# A nanobody against mycobacterial LprC

Our target is LprC, a lipoprotein from Mycobacterium, and the sequence we have may cover just one domain of it.

Target: MTTDILAKTVGADPLDIQSTFVGAICRWQAANPAGLIDITRFWFEQGSLANERKVAEGLKYQIESRSIAGVQSIVMRPNDPNGSCGVASDAAGVVGWWVNPQAPGIDACAQAIKLMELTLSTNS

Starting nanobody: QVQLVESGGGLVQPGGRLRLSCAASGFTLYIDVIQWYRQSPGTERELVAAIDISDGSTDYGDSVKGRFTISRDNAKTTVYLEMNSLKPEDTATYYCSAWAYYRDYWGRGTQVTVSS

The two are predicted to dock like this:
Amino acid sequence: MTTDILAKTVGADPLDIQSTFVGAICRWQAANPAGLIDITRFWFEQGSLANERKVAEGLKYQIESRSIAGVQSIVMRPNDPNGSCGVASDAAGVVGWWVNPQAPGIDACAQAIKLMELTLSTNS
Amino acid sequence: QVQLVESGGGLVQPGGRLRLSCAASGFTLYIDVIQWYRQSPGTERELVAAIDISDGSTDYGDSVKGRFTISRDNAKTTVYLEMNSLKPEDTATYYCSAWAYYRDYWGRGTQVTVSS
Repeated sequence: MTTDILAKTVGADPLDIQSTFVGAICRWQAANPAGLIDITRFWFEQGSLANERKVAEGLKYQIESRSIAGVQSIVMRPNDPNGSCGVASDAAGVVGWWVNPQAPGIDACAQAIKLMELTLSTNS
Repeated sequence: QVQLVESGGGLVQPGGRLRLSCAASGFTLYIDVIQWYRQSPGTERELVAAIDISDGSTDYGDSVKGRFTISRDNAKTTVYLEMNSLKPEDTATYYCSAWAYYRDYWGRGTQVTVSS
């Protein structure tokens, strides 16, 4: 995932994106006209979709099963006021994307799903 | 209830050093990542450093590489930012944040001022 593609996906200027990559976790801060967005990708090669579902269930998030790019996946909604949304896919362990807006006004699920589609398409 | 508390800020001369602490409490599961950010009035928030709590790997913003070091204690409840060779442009409010339970938590910040 390049900075330019991530910026286009979330409606941000690539020059305003800051990122860190530590261990299995990549994080970006992007500036969209609606506000700041924190974006996280994780890839746990020893993880599982079942474990991510269990964690989200314990947090009382809404969970929807979905196929993304032909891969078994879940969409997770905490129903926070800003509309945070995450997806996890059963791919070489588990891959996940979270979009956490700092203000309402974006469709975080659409952004997280698109990021996952791009990730799964470019890795196969 | 989760809480992040920064400490260790203050006034220091150019070329000096400071050590900031970020104490985490109330997290029932482990924290995935702790990051330091800084912000001066009239500017955008700048990413300074990050640490993966599980494996200890680190990353840094370009402006602080080689001068700042992020680390964690053995209990993984406190994260440190060692700031060396401080410059006037390092003057800012420093915030720690944690990504845990699929969301971000923020501290209140601590002020660092580098001035003669």

The site spans strands carrying target T20, V22, I25, R27, F42 and W98, a helical stretch with E52, V55 and L59, and loop residues G23, A24 and Y61. Nanobody numbering simply runs along the chain.

Every structure and outcome here is computed, and none has been confirmed by experiment. At each step we compare a variant with the parent sequence, meaning the best design so far.

## CDR2 and CDR3 across the strands

We begin with the binder carrying D59L, which is predicted to bind far less well than the parent sequence. Binder D59, in CDR2, rests against target T20 and hydrogen bonds to the backbone of F21. Leucine cannot make that bond, which may explain the loss, though the variant has no reliable placement to inspect. We keep the starting design.

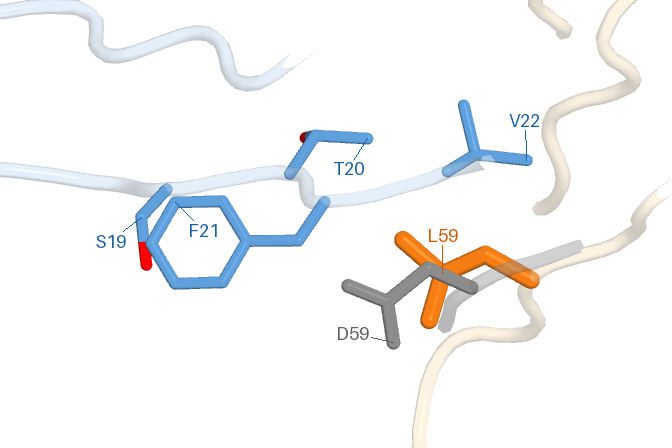
D59L in the binder near target T20, F21 and V22, with the old side chain gray, the new one orange and target residues blue. Only one of the repeated predictions is pictured each time, with dashes for its possible hydrogen bonds; a bond that most other predictions lack is treated as absent in the text.

With W99F, the binder is expected to hold the target much less firmly. This CDR3 tryptophan lies across target R27, T40, F42 and W98. Phenylalanine is still aromatic, yet it yields no convincing complex. Presumably the smaller ring covers too little of this broad patch.

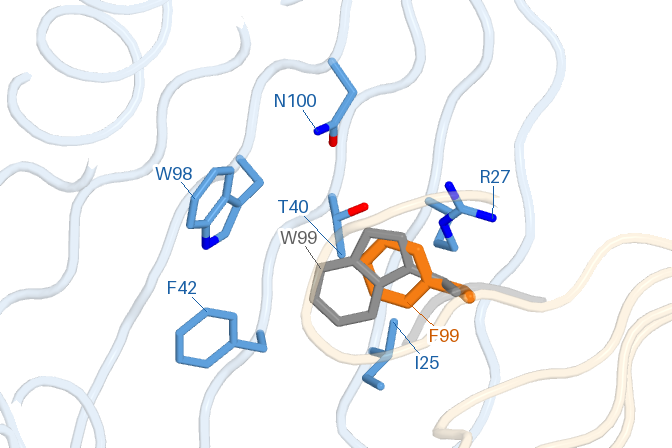
The binder's W99F substitution among target R27, T40, F42 and W98.

Pairing D59L with Y101G severely undermines the predicted interaction. Binder Y101, in CDR3, leans on target L59 and makes a backbone hydrogen bond to Y61. Glycine removes that side chain, and the variant finds no dependable position. Since D59L was already damaging alone, we learn little about the glycine.

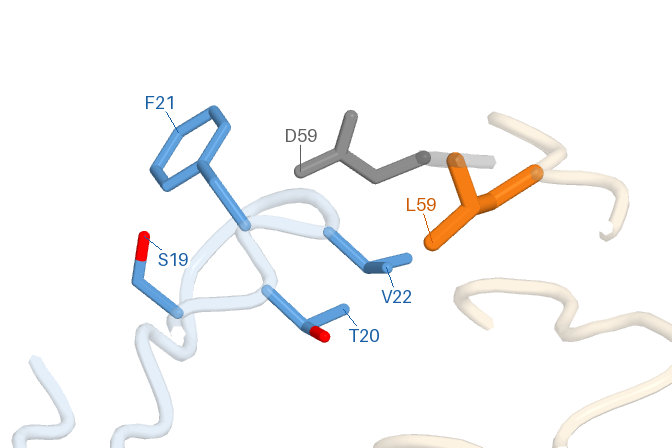
D59L, one of this step's two binder substitutions, beside target T20, F21 and V22.

Incorporating A50S and Y101F sharply reduces predicted affinity. Both look modest: one adds a hydroxyl where CDR2 meets target T20, and the other removes one from the ring against target L59. Either might disturb a close fit, but with no trustworthy complex and no separate tests, we cannot assign the cost.

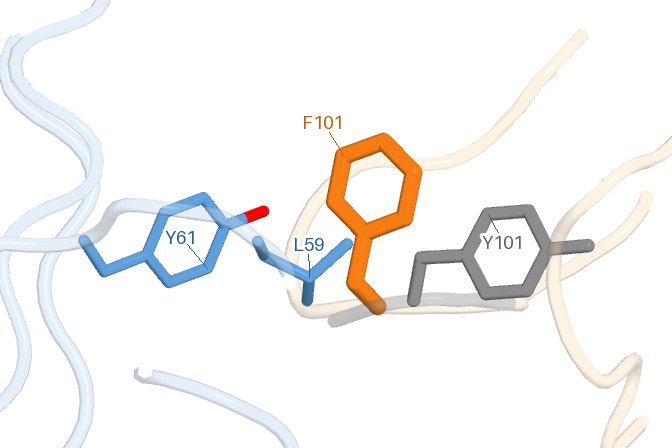
Y101F near target L59 and Y61, with the variant laid onto the earlier design's pose.

Following D59Y and D104R, the binder is expected to bind far less tightly. Binder D104, in CDR3, forms a salt bridge with target R27 while sitting close to the like-charged D38. Arginine could suit D38 but would face a positive R27, and tyrosine replaces the aspartate bonded to target F21. Both are plausible culprits, and no clear binding mode emerges.

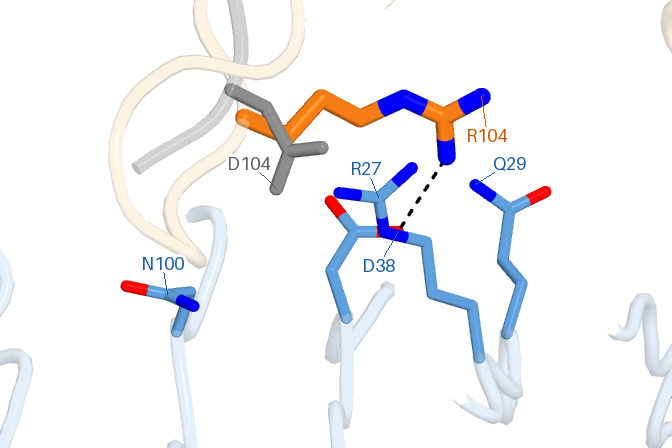
The binder's D104R substitution with target R27 and D38 nearby.

The bottom line on I51F is much poorer predicted binding. Binder I51 only grazes target V22, so its contacts do not explain why the variant cannot be placed reliably. Perhaps the larger ring disturbs the nanobody's own packing beneath CDR2. Our parent sequence is still the starting design.

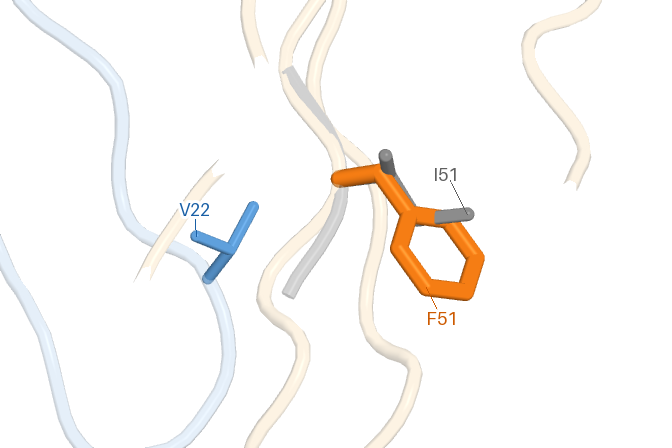
I51F near target V22, with the variant superimposed on the earlier design's pose.

## CDR1 and CDR3 around target R27 and Y61

Now take the binder carrying V33L and Y101G, which is predicted to outperform the parent sequence. In CDR1, L33 meets the same target residues as valine did: V22, I25 and R27. G101 gives up the contact with target L59 but keeps the backbone bond to Y61.

The interface also shifts elsewhere. Binder D52 gains contact with target G23 and a hydrogen bond to the A24 backbone, and binder Y102 reaches target M76. Meanwhile, hydrogen bonds from binder Q35 to target T20, and from the R45 and L47 backbones to target Q18, disappear. A longer hydrophobic side chain and a more flexible loop may let the nanobody settle differently, but neither can take sole credit. We carry both forward.

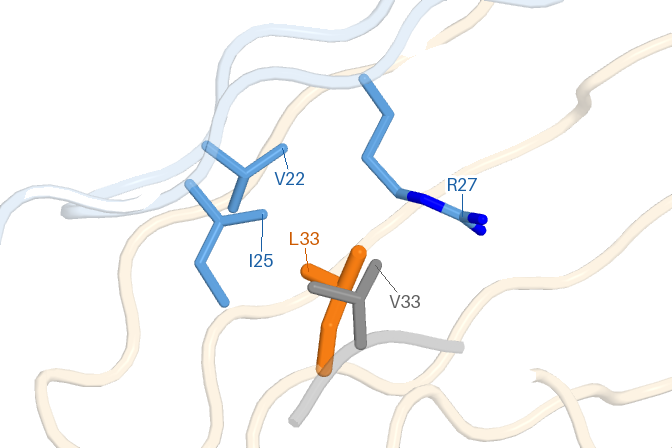
The binder's V33L substitution against target V22, I25 and R27.

With G101N, the modelled binder holds the target much less firmly. Asparagine keeps the backbone bond to target Y61 and even restores contact with target L59, so lost contacts are no explanation. The loop may prefer a shape that glycine adopts more easily. G101 stays.

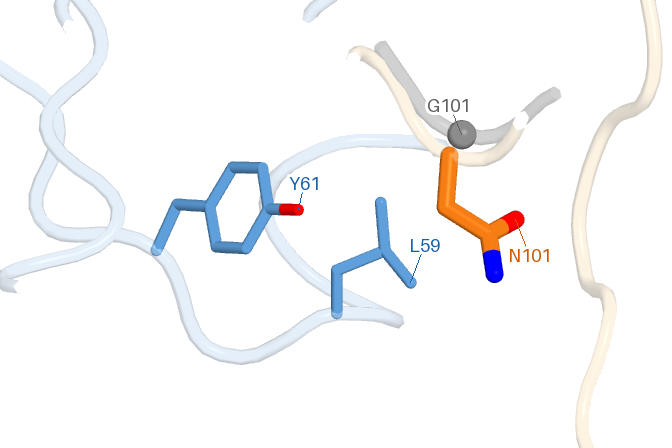
G101N in the binder beside target L59 and Y61.

Due to D104K, the predicted interaction is badly undermined, and no credible complex remains. This time the charge reversal is tested alone. Lysine cannot form the salt bridge and would repel target R27. Together with the arginine variant, this suggests that pairing with R27 matters more than relieving repulsion from target D38.

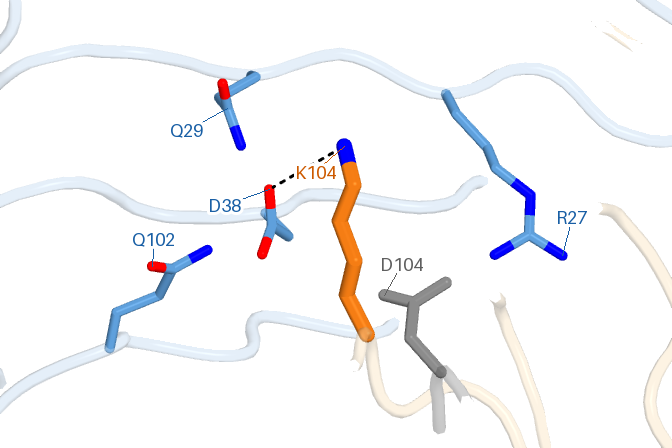
The binder's D104K substitution near target R27 and D38.

Incorporating Q35K and D59M is expected to cut affinity steeply. Binder Q35 hydrogen bonds to target R27, so lysine would again bring positive charge toward that arginine. Binder D59 now only brushes target T20, F21 and V22. Repulsion is a reasonable suspect, but the variant has no dependable placement and we cannot exclude the methionine. Neither is kept.

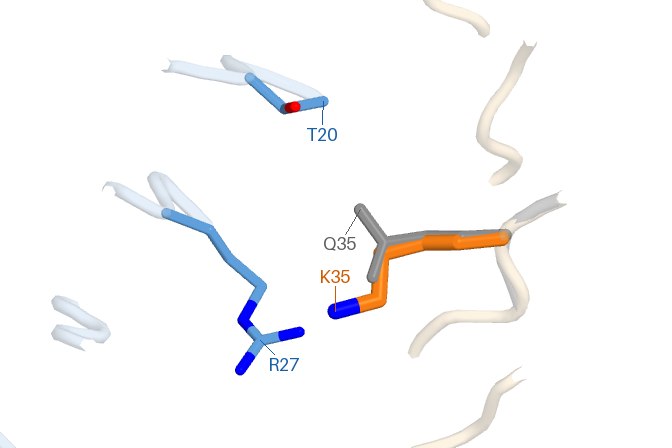
Q35K near target T20 and R27, with the variant laid onto the earlier design's pose.

## CDR1 between strand and helix

Following L29V and D32A, the binder is predicted to bind less tightly. Both CDR1 side chains shrink. V29 still rests on target L59, while A32 hardly reaches target I25, which the aspartate lay against. The binder's R45 backbone regains its bond to target Q18, evidently without making up the difference. Thinner packing may be responsible, and we leave both substitutions behind.

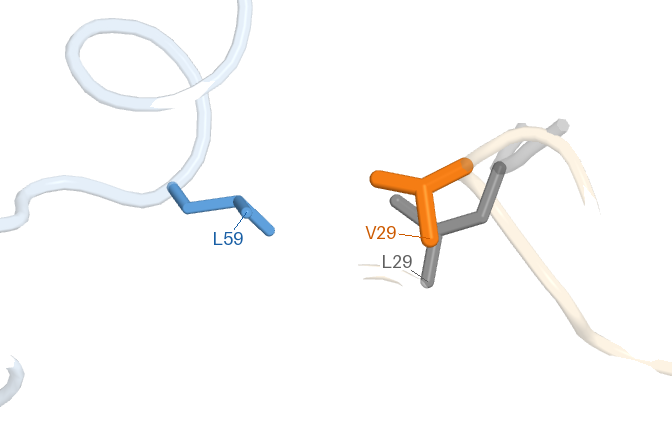
L29V in the binder next to target L59.

The verdict on Y30R is improved predicted binding. The tyrosine had no consistent partner, whereas arginine forms a salt bridge with E52 on the target's helix. Binder W99 also recovers contact with target F42, while binder L33 loses V22. The likely gain comes from giving an idle position a complementary charge. R30 joins the parent sequence.

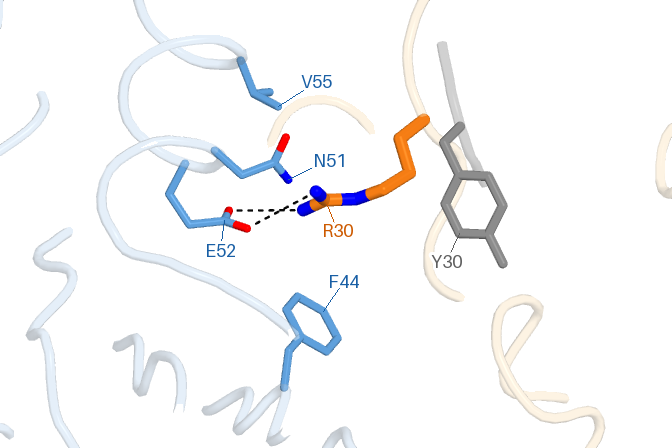
The binder's Y30R substitution near target N51, E52 and V55.

## CDR2 and the patch around target V22

Next is the binder carrying S57N and R103G, which is predicted to fall far below the parent sequence. Binder S57 sits against target V22, and binder R103, in CDR3, has no lasting target contact. Asparagine might crowd the first site, or glycine might loosen CDR3. Without a reliable complex we cannot tell, and we keep neither.

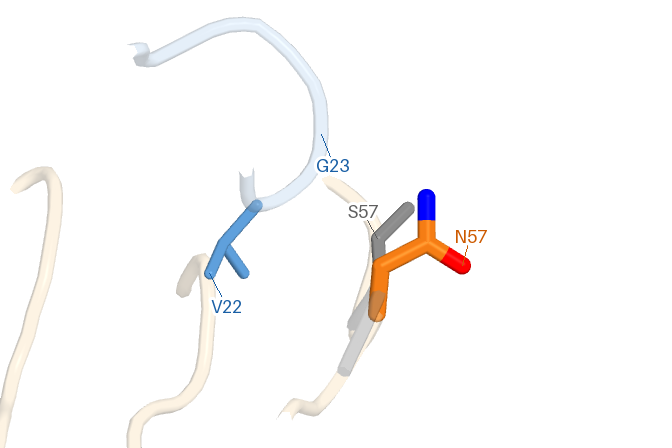
S57N in the binder beside target V22 and G23.

With D52V, the binder is expected to hold the target about as firmly. The aspartate touches target V22 and G23 and hydrogen bonds to the A24 backbone. Valine keeps V22, loses the others and picks up I25. Hydrophobic packing seems to compensate for the polar bond, but with no clear gain, D52 stays.

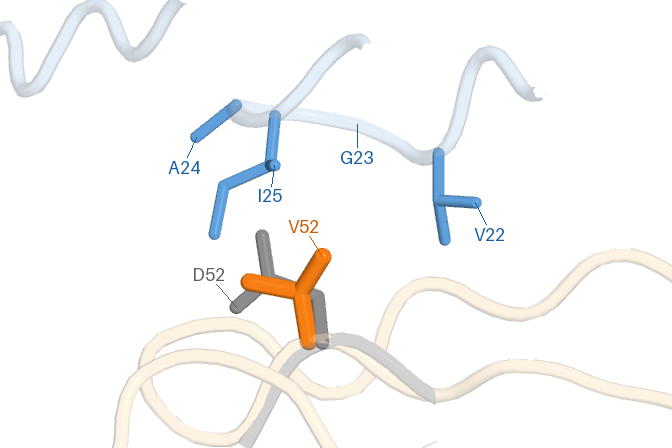
The binder's D52V substitution along target V22, G23, A24 and I25.

Due to D59L, the predicted interaction is reinforced. In this parent sequence, binder D59 touches only target V22. Leucine packs against both T20 and V22, although binder S57 loses its V22 contact. We carry the leucine forward.

Remember that this very substitution was highly damaging in the starting design. There, the aspartate had a hydrogen bond to target F21; here, that bond is already gone. A plausible reading is that once the polar role lapses, a hydrophobic side chain suits these neighbours better.

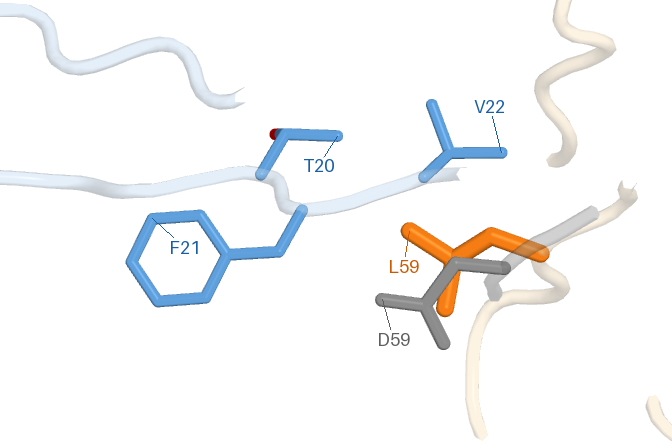
D59L in the binder against target T20, F21 and V22.

## CDR1 and CDR3 around target E52

Incorporating R30K greatly reduces predicted affinity. Lysine preserves the positive charge, yet it loses the salt bridge to target E52 and finds no other steady partner. Arginine's longer reach and broad, hydrogen-bonding tip probably matter here, so we retain it.

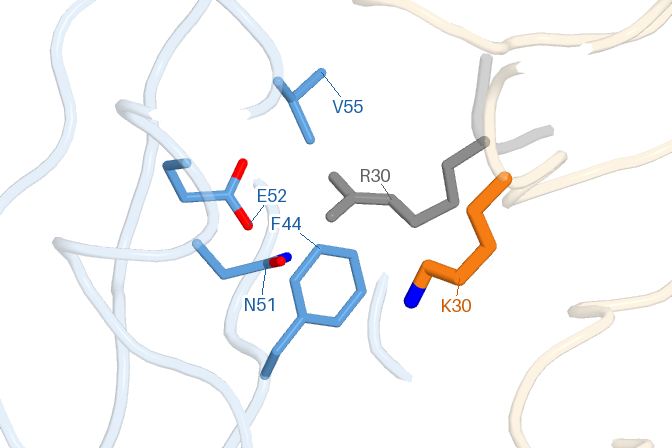
The binder's R30K substitution near target N51, E52 and V55.

Following Y102L, the binder is expected to bind far less tightly, with no convincing complex. This CDR3 tyrosine nestles among target F42, V55, L59, Y61, M76 and W98. It also hydrogen bonds to E52 and, through its backbone, to N100. Leucine offers neither ring nor hydroxyl, and likely cannot fill the pocket. Y102 stays.

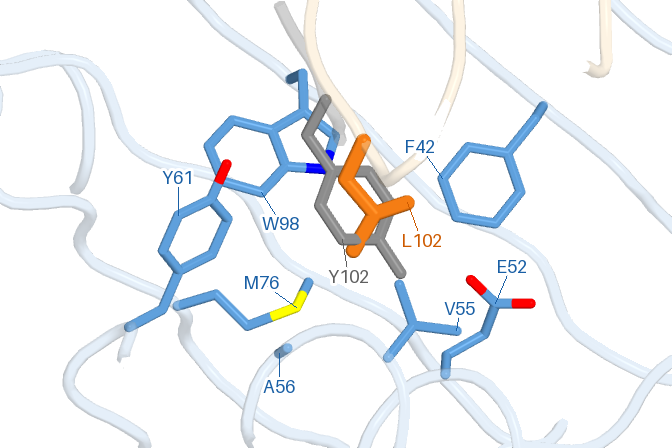
Y102L in the binder among target F42, E52, V55, Y61, M76 and W98.

## What this surface wants

The best design overall carries Y30R, V33L, D59L and Y101G. Its interface is modelled with confidence, and it is predicted to bind far better than the starting nanobody.

Final design: QVQLVESGGGLVQPGGRLRLSCAASGFTLRIDLIQWYRQSPGTERELVAAIDISDGSTLYGDSVKGRFTISRDNAKTTVYLEMNSLKPEDTATYYCSAWAGYRDYWGRGTQVTVSS

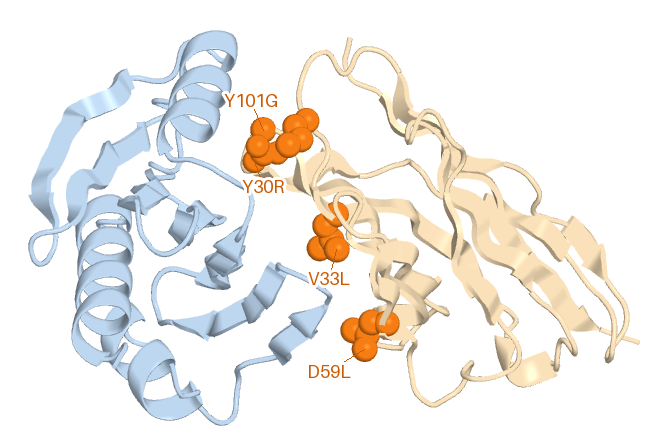
The whole final complex, with the target pale blue, the binder pale orange and side chains that differ from the start as orange spheres.

The predictions favor large aromatic side chains in CDR3: W99 across target R27, T40, F42 and W98, and Y102 in the hydrophobic pocket beside the helix. They also favor complementary charges, with binder D104 facing target R27 and binder R30, specifically arginine, facing target E52. Binder Q35 supplies a neutral hydrogen bond to R27.

Around those anchors, the favored design has binder L33 against target I25 and R27 and glycine at binder position 101, a pair whose benefit was seen only together. Binder L29 rests on target L59. Leucine at binder position 59 suits target T20 and V22, but only in the later setting, where aspartate has no hydrogen bond to lose. Binder position 52 accepts either aspartate or valine.

The predictions argue against smaller side chains at binder positions 99 and 102, positive charge facing target R27, phenylalanine at 51, asparagine at 101, and trimming 29 and 32 together. Even a conservative swap such as arginine to lysine can be costly here, so judge each substitution against the contacts of its own parent sequence.